# Mutating a minibinder against a DUF6998 domain-containing protein

The target is a bacterial DUF6998 domain-containing protein.

Target sequence: MSITIPEAVKQMLAIVELLCKTYPKKRFTLDGRLVGDIGEVPVEEAYDLTLFEDITKHHDAECSDGRLVQVTATMKKTLTFPADHVPHYYLGVLVGADGTFLEVFNGAGAILQEAVKGRNKAPKSSLHSISVASLRKLQSKVAEQDRIPLRSNKRVQSMRDTYPVDQHA

Starting binder: NDDYYSDEDVERVEHTMNKNFAAFQEAKTKEEAEEIIKKIERAERAYGSKKIKKHAKKLLKKMRKLFKERFGQ

Here is the predicted structure of the unmutated complex.
Amino acid sequence: MSITIPEAVKQMLAIVELLCKTYPKKRFTLDGRLVGDIGEVPVEEAYDLTLFEDITKHHDAECSDGRLVQVTATMKKTLTFPADHVPHYYLGVLVGADGTFLEVFNGAGAILQEAVKGRNKAPKSSLHSISVASLRKLQSKVAEQDRIPLRSNKRVQSMRDTYPVDQHA
Amino acid sequence: NDDYYSDEDVERVEHTMNKNFAAFQEAKTKEEAEEIIKKIERAERAYGSKKIKKHAKKLLKKMRKLFKERFGQ
């Protein structure tokens, strides 16, 4: 038996909705490693990236041009990256309730490092958190020719142009 | 900042650039050769490491010379 990512997301969200109705004192959510892994599958299919089979120190994937890339996905309004090591390159995506994904940030990790450098406090955890809205603003610092390319037979729409990122900020 | 890039990461990036250079030498069409040159250019621009940039620039100089010799451009 097989299942597609969009179908799996729809089924999991339906179960989460039923749990919330059945146990109204709790708030059940999809997050964590499962959402991250769900985002990585379609990214490898759409982009010129190959996921590493084993955990590497700092990156999830390699582009055919040699760039080392951290791939991160969220169904919420923030993305994360390590506080003690900024990735060489970062691809952040937003996974929608229909299980499709949209590109949020495709750029050098140095841009993220510079963006968090101005913060007055160290993070409480081992991770920096940065909003999808902030990442979309930072995308203008990346020349289009330097972005991780799509595979030659794929197309991906930018979330910057078609999806509200932060209506509550 | 070279501390940002571990020796292991630098070696991996350089290895991939060398593999791409070998693929360039085996490219059968002008379009294939151009695409490989673009891969090295993207890697060179992506990294702040002086070592990676120096290696990429050395390979690009060789590739551009060979490209002109093979395709007259």
């Amino acid at each position: 038996m097989s299942i597609t990512i969009p179908e799996a997301v729809k089924q999991m969200l339906a179960i989460v909705e039923l749990l919330c109705k059945t146990y109204p004192k709790k708030r059940f959510t999809l997050d964590g490693r499962l959402v991250g892994d769900i985002g990585e599958v379609p990214v490898e299919e759409a982009y010129d990236l190959t996921l590493f089979e084993d955990i590497t120190k700092h990156h999830d994937a390699e582009c055919s041009d040699g760039r080392l890339v951290q791939v991160t996905a969220t169904m919420k309004k923030t993305l994360t990256f390590p506080a003690d090591h900024v990735p060489h390159y970062y691809l952040g995506v937003l996974v929608g309730a229909d299980g499709t994904f949209l590109e949020v940030f495709n750029g050098a990790g140095a841009i993220l490092q510079e963006a968090v450098k101005g913060r007055n406090k160290a993070p409480k955890s081992s991770l920096h958190s940065i909003s999808v809205a902030s990442l979309r603003k930072l995308q203008s610092k990346v020349a289009e020719q330097d972005r991780i390319p799509l595979r030659s037979n794929k197309r991906v729409q930018s979330m910057r142009d078609t999806y509200p990122v932060d209506q509550h900020a | 900042n070279d501390d940002y890039y571990s020796d292991e990461d630098v070696e991996r990036v350089e290895h991939t650039m060398n593999k791409n250079f070998a693929a360039f030498q085996e490219a059968k069409t002008k379009e294939e050769a151009e695409e490989i040159i673009k891969k090295i250019e993207r890697a060179e621009r992506a990294y702040g490491s002086k070592k990676i940039k120096k290696h990429a620039k050395k390979l690009l100089k060789k590739m551009r010379k060979l490209f002109k010799e093979r395709f007259g451009q």

All structures and binding outcomes here are computed predictions, not measurements.

## Aspartate in place of Tyr4, valine in place of Lys19, arginine in place of Lys39

Assessed with these mutations, the binder is predicted to underperform the starting design, which remains the current lead. Originally, binder Tyr4 rests on target Val86, binder Lys39 lies against target Ser64 and Asp65, and binder Lys19 has no consistent partner. The mutant cannot be placed reliably, so its contacts offer no explanation.

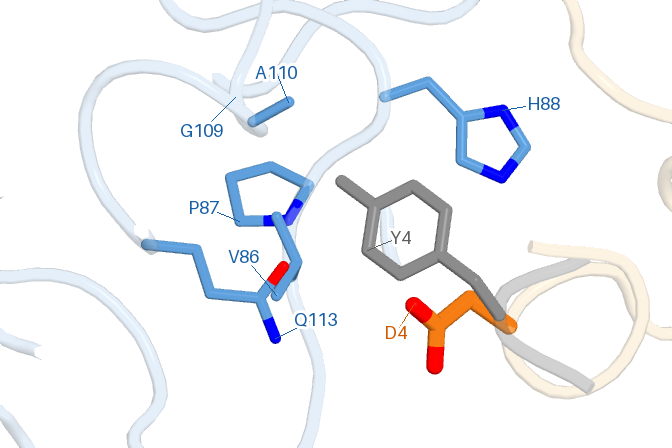
Aspartate in place of Tyr4 near target Val86 and His88, with the old side chain gray, the new one orange and target residues blue. Each close-up shows one of several predicted models, with close polar atoms joined by dashes; only those that persist from model to model count as bonds in the text.

## Glutamine in place of Tyr4, tyrosine in place of Asp9, lysine in place of Arg42

These mutations probably impair predicted binding. In the current lead, binder Asp9 sits against target Leu68 and His88, and binder Arg42 forms a salt bridge with target Asp65. A bulky ring might crowd the first site, and lysine offers fewer hydrogen bonds at the second, but the mutant's placement is too uncertain to tell.

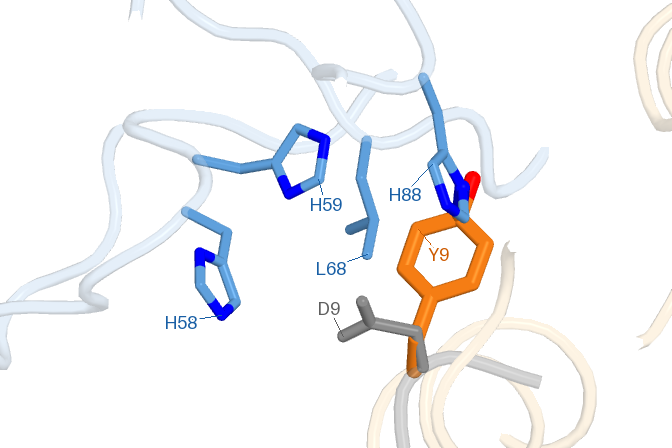
Tyrosine in place of Asp9, with target Leu68 and His88.

## Aspartate in place of Tyr4, lysine in place of Arg12, isoleucine in place of Val13

With these installed, the mutant is expected to be a superior binder and becomes the current lead. Binder Asp4 gives up target Val86 and only grazes His88. Binder Lys12 stays against target Phe52 and Leu68 but loses arginine's salt bridge to Glu62, a residue that binder Thr16 now leans on. Binder Ile13 keeps the contact with target Leu68, and its extra carbon may fill that hydrophobic spot better, although no mutation is isolated here.

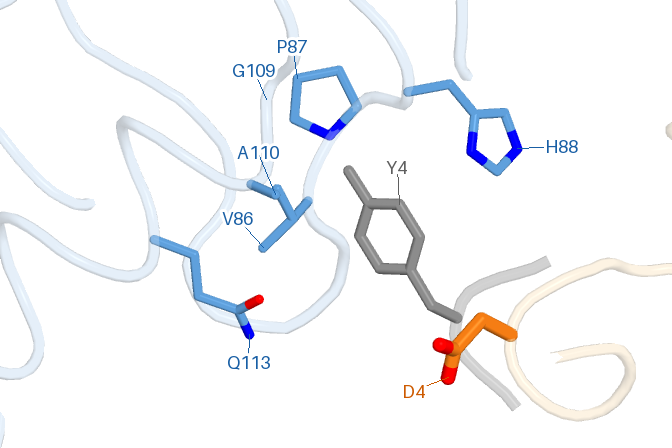
Aspartate in place of Tyr4, with target Val86 and His88.

## Serine in place of Thr16, lysine in place of Arg42, glutamine in place of Arg45

This combination seems to diminish predicted affinity sharply, leaving no dependable pose. In the current lead, binder Thr16 hydrogen-bonds to target Glu62, while binder Arg42 and Arg45 pair with target Asp65 and Asp146 respectively. Serine lacks threonine's methyl group for packing, and neutral glutamine cannot form a salt bridge, so several contacts may suffer together.

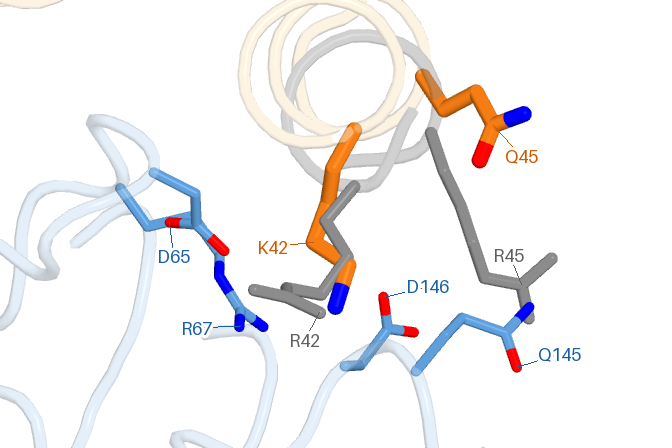
Lysine in place of Arg42 and glutamine in place of Arg45, with target Asp65 and Asp146.

## Leucine in place of Asn20, arginine in place of Lys39, glutamate in place of Arg45

In the modelling, this mutant falls far short of the current lead and has no trustworthy placement. Leucine cannot reproduce the hydrogen bond from binder Asn20 to the backbone of target Ser64. Glutamate at binder position 45 would also face target Asp146, plausibly turning attraction into repulsion.

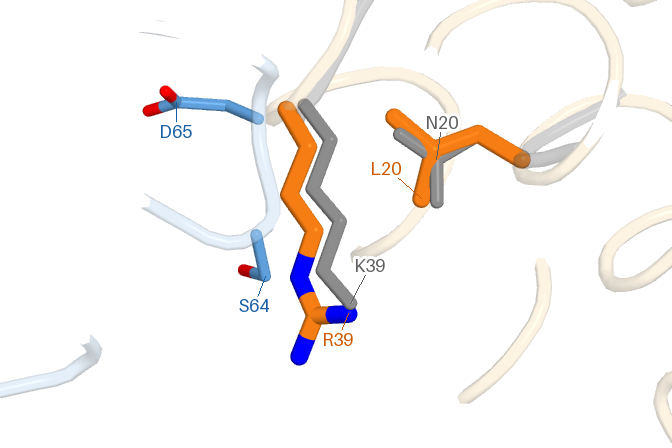
Arginine in place of Lys39 and leucine in place of Asn20 near target Ser64 and Asp65, with the mutant overlaid on the earlier pose.

## Proline in place of Ser6, valine in place of Ala43, glycine in place of Ala46

These mutations probably improve computed binding by a wide margin, and the mutant becomes the current lead. The binder shifts on the target. Its Pro6 meets target His58, where serine had no regular partner. Binder Val43 rests on target His88 and hydrogen-bonds to it through the backbone, whereas alanine only brushed Asp65. Binder Gly46 gives up alanine's contact with target Arg67 and skims His88, Tyr89 and Ala108.

Binder Tyr5 gains contact with target His59 and hydrogen bonds to the backbone of Val86 and His88, while binder Asn20 loses its bond to target Ser64. Proline may stiffen one loop while glycine lets another turn more tightly, but their shares of the gain are unknown.

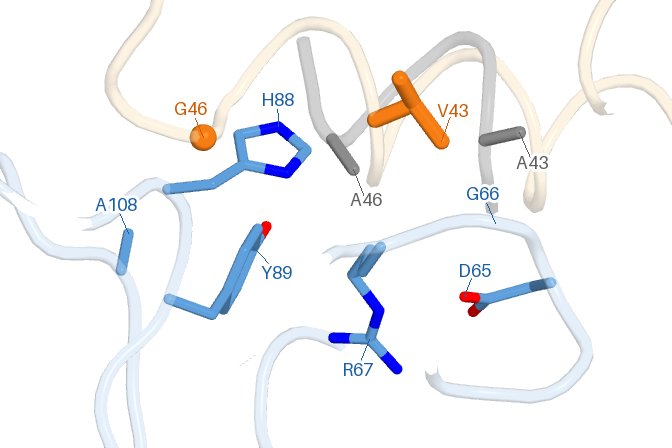
Valine in place of Ala43 and glycine in place of Ala46, with target Arg67, His88 and Tyr89.

## Isoleucine in place of Val43, alanine in place of Gly46

With this pair installed, the binder is predicted to be far inferior to the current lead. Binder Ile43 leaves target His88 for Asp65, Gly66 and Arg67, and binder Ala46 returns to target Arg67. Binder Tyr5 loses its backbone partners, while binder Asn20 regains target Ser64. The older contacts are returning, which suggests that the newer fit has little room for an extra carbon at one or both positions.

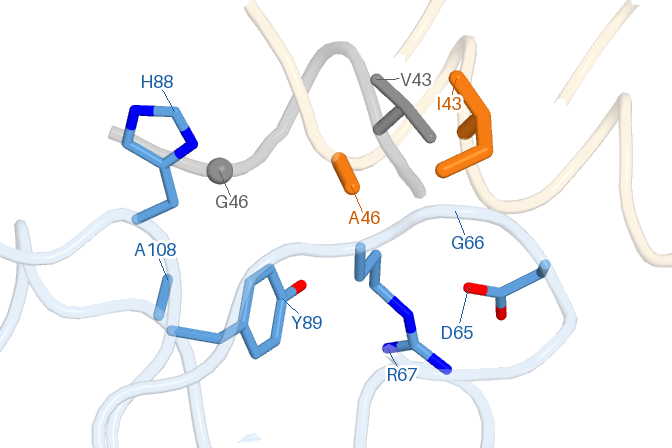
Isoleucine in place of Val43 and alanine in place of Gly46, with target Asp65, Arg67 and His88.

## Leucine in place of Tyr5, aspartate in place of Lys12, histidine in place of Arg42

These changes seem to weaken modelled affinity greatly, and the pose moves. Binder Leu5 still touches target His88 but has no hydroxyl to bond with the target backbone. Binder Lys12 pairs with target Glu62 in the current lead, whereas Asp12 pairs with target Lys57. Binder His42 makes only glancing contact, losing the salt bridge to target Asp65 and a backbone bond to Tyr89. The new charge pair apparently cannot compensate.

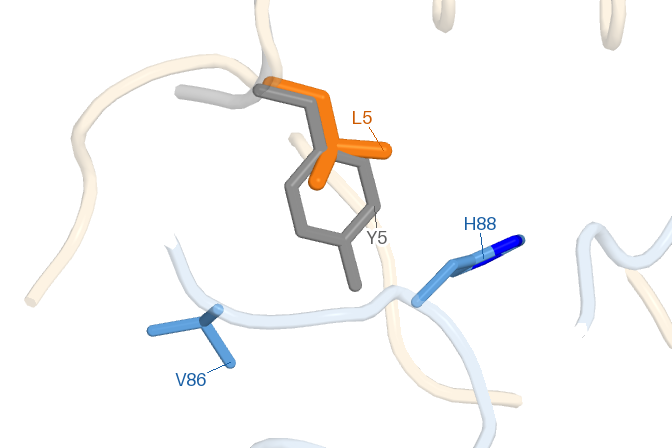
Leucine in place of Tyr5 near target Val86 and His88, with the old binder overlaid on the new pose.

## Glutamate in place of Lys12, asparagine in place of Lys39

This mutant is computed to perform far below the current lead, with no reliable pose. Binder Lys12 and Lys39 sit beside target Glu62 and Asp65 respectively. Removing both positive charges, and adding a negative one, probably suits these acidic neighbours poorly.

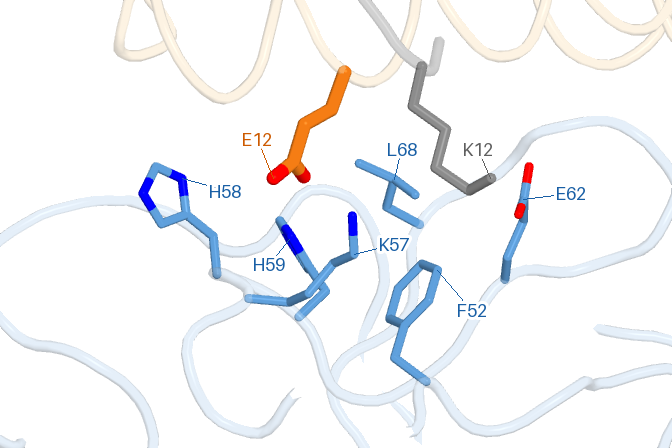
Glutamate in place of Lys12, with target Phe52 and Glu62.

## Glutamate in place of Asp9, leucine in place of Lys12

This pair probably improves predicted binding and is carried forward in the current lead. Binder Glu9 keeps aspartate's contact with target Leu68 and, being longer, reaches His59, hydrogen-bonding to its side chain and backbone. Binder Leu12 lies against target Phe52 and Glu62 without lysine's salt bridge. Positive charge therefore looks dispensable here, perhaps because a hydrophobic side chain suits the phenylalanine ring.

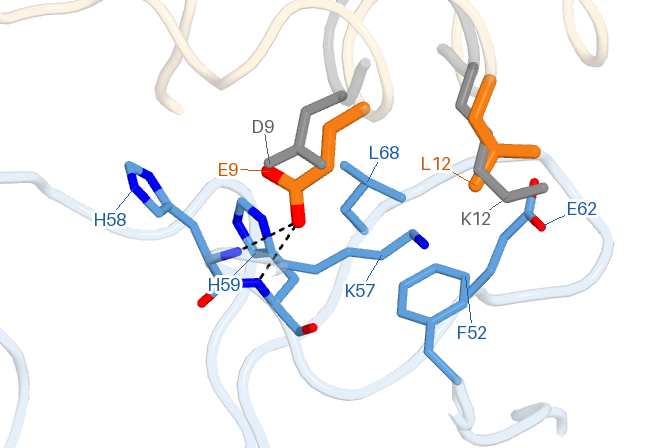
Glutamate in place of Asp9 and leucine in place of Lys12, with target Phe52, His59 and Glu62.

## Isoleucine in place of Tyr5, leucine in place of Ile13, tyrosine in place of Thr16

With these installed, the binder is expected to be much poorer than the current lead, and its position is unresolved. Isoleucine cannot supply binder Tyr5's side-chain hydrogen bonds. Leucine changes the shape facing target Leu68, and tyrosine may be too large where binder Thr16 nestles against target Gly66.

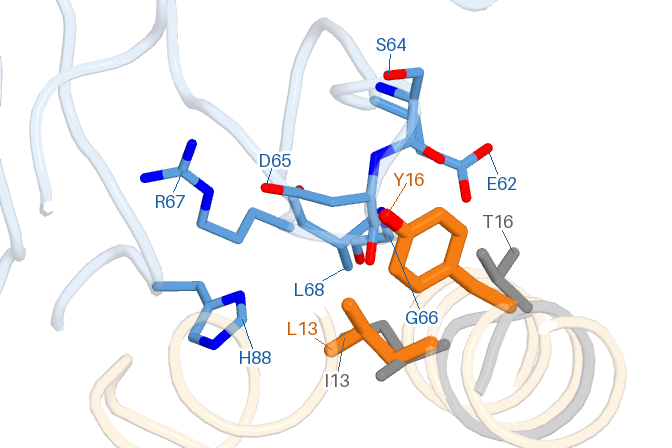
Tyrosine in place of Thr16 and leucine in place of Ile13 near target Glu62, Gly66 and Leu68, overlaid on the earlier pose.

## Phenylalanine in place of Glu9, histidine in place of Lys39, glutamate in place of Val43

These mutations seem to cut predicted affinity steeply, and no convincing pose emerges. Phenylalanine cannot replace binder Glu9's hydrogen bonds to target His59. Glutamate would put a charge where binder Val43 fits against target Gly66 and His88. Either could matter, as could losing binder Lys39 beside target Asp65.

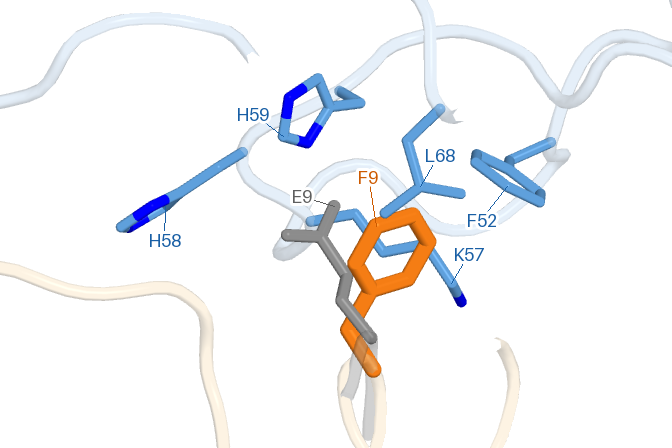
Phenylalanine in place of Glu9 near target His59 and Leu68, overlaid on the earlier pose.

## Leucine in place of Asp2, valine in place of Tyr5, phenylalanine in place of Arg42

Assessed computationally, this mutant trails the current lead badly and sits differently. Binder Leu2 gains contact with target His88 and Tyr89, where aspartate merely grazed Asp84. However, binder Val5 retains only target His88, binder Phe42 loses the salt bridge to target Asp65, and binder Glu9 moves from target His59 to His88. Added hydrophobic contact apparently does not repay the lost polar bonds.

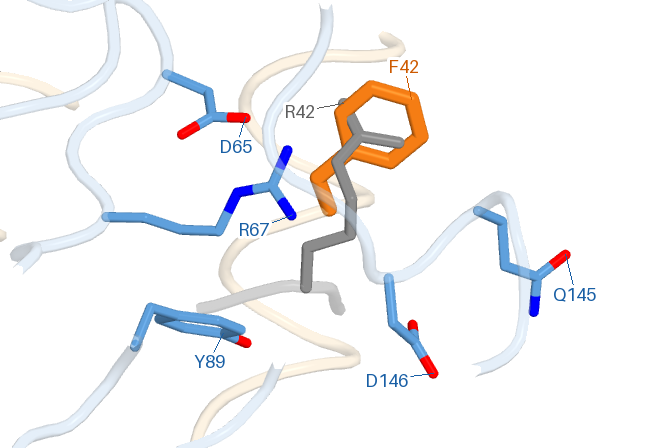
Phenylalanine in place of Arg42, with target Asp65, Arg67 and Tyr89.

## Methionine in place of Pro6, proline in place of Glu8, arginine in place of Tyr47

This set probably impairs modelled binding severely, leaving the placement uncertain. In the current lead, binder Tyr47 lies against target Val86, Gly109, Ala110 and Gln113, hydrogen-bonding to Gln113 and, backbone to backbone, to His88. Arginine may fit that largely nonpolar site badly. Binder Glu8 has no lasting contact, but proline could distort its helix, and methionine removes the binder's proline ring from beside target His58.

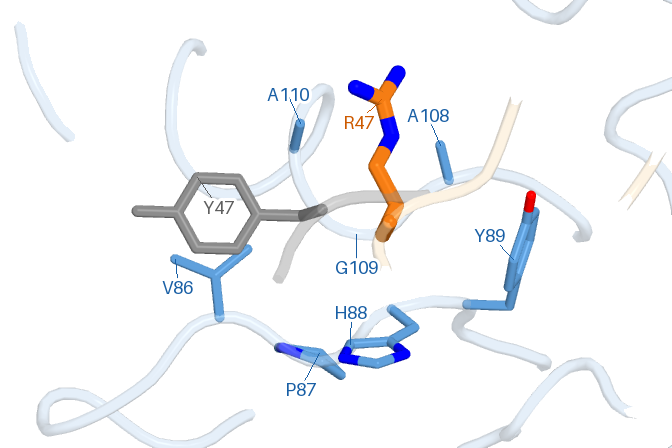
Arginine in place of Tyr47, with target Val86, Gly109 and Ala110.

## Lysine in place of Leu12, aspartate in place of Arg42, tyrosine in place of Arg45

With these installed, the predicted result is a far weaker binder with no credible pose. Lysine at binder position 12 was tolerated earlier, so suspicion falls on the arginines. Both of their salt bridges become impossible, and binder Asp42 could repel target Asp65.

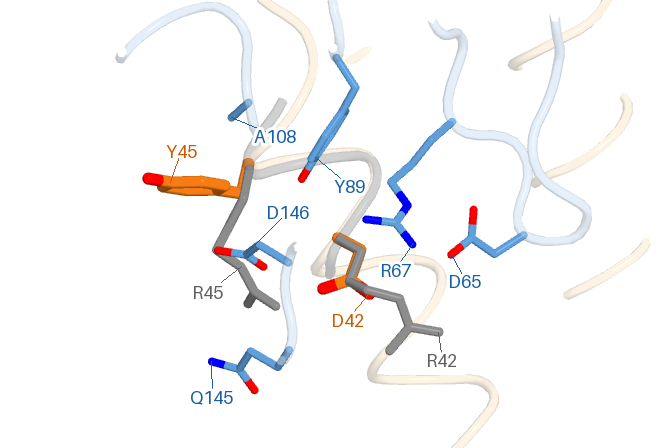
Tyrosine in place of Arg45 and aspartate in place of Arg42 near target Asp65 and Asp146, overlaid on the earlier pose.

## Lysine in place of Glu8, arginine in place of Glu9, valine in place of Ile13

These mutations seem to reduce computed affinity drastically, and the binder cannot be positioned with confidence. Arginine's side chain cannot accept hydrogen bonds as binder Glu9 can at target His59, and valine offers target Leu68 less surface. The two charge reversals may also be unfavourable near target Lys57.

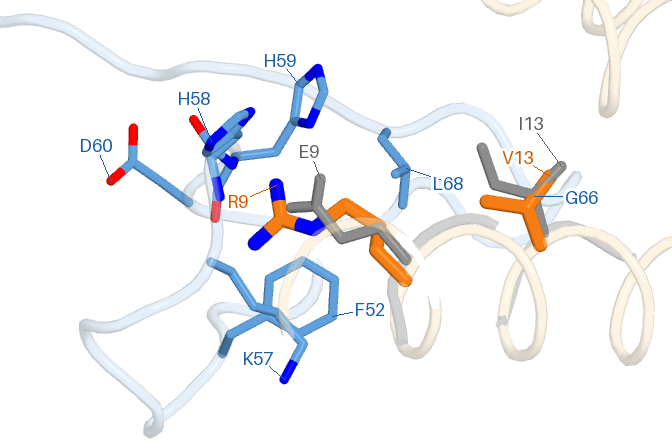
Arginine in place of Glu9 and valine in place of Ile13 near target His59 and Leu68, overlaid on the earlier pose.

## The final design and what this target wants

The best design overall is the current lead, carrying Asp4, Pro6, Glu9, Leu12, Ile13, Val43 and Gly46. It is predicted to bind far better than the starting design, with a confidently modelled interface.

Final binder: NDDDYPDEEVELIEHTMNKNFAAFQEAKTKEEAEEIIKKIERVERGYGSKKIKKHAKKLLKKMRKLFKERFGQ

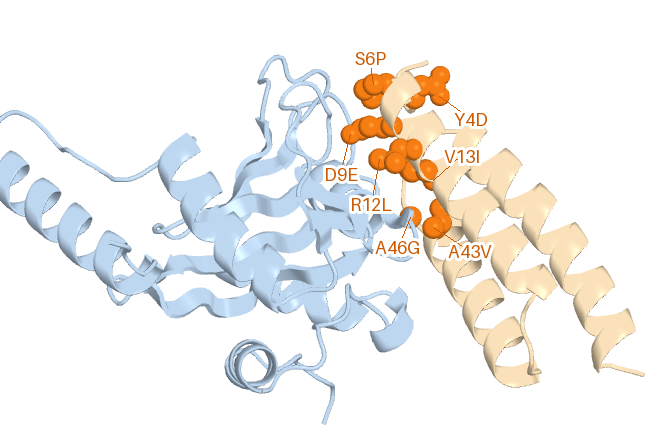
The final complex, with the target pale blue, the binder pale orange and side chains that differ from the start as orange spheres.

Because the mutations came in groups, each position's preference is an inference. Around target Val86 and His88, the predictions favor binder Tyr5 and Tyr47, which combine ring packing with hydrogen bonding, along with compact Val43 and Gly46. Against target His58 and His59, they favor binder Pro6 and the hydrogen-bond acceptor Glu9. Hydrophobic Leu12 and Ile13 on the binder cover target Phe52 and Leu68, and small, polar Thr16 bonds to target Glu62. Positive charge is favored at binder Lys39 and Arg42, beside target Asp65, and at binder Arg45, facing target Asp146.

The predictions argue against acidic residues at binder positions 12, 42 and 45, aliphatic replacements for Tyr5, aromatic or positive residues at position 9, and added bulk at positions 43 and 46.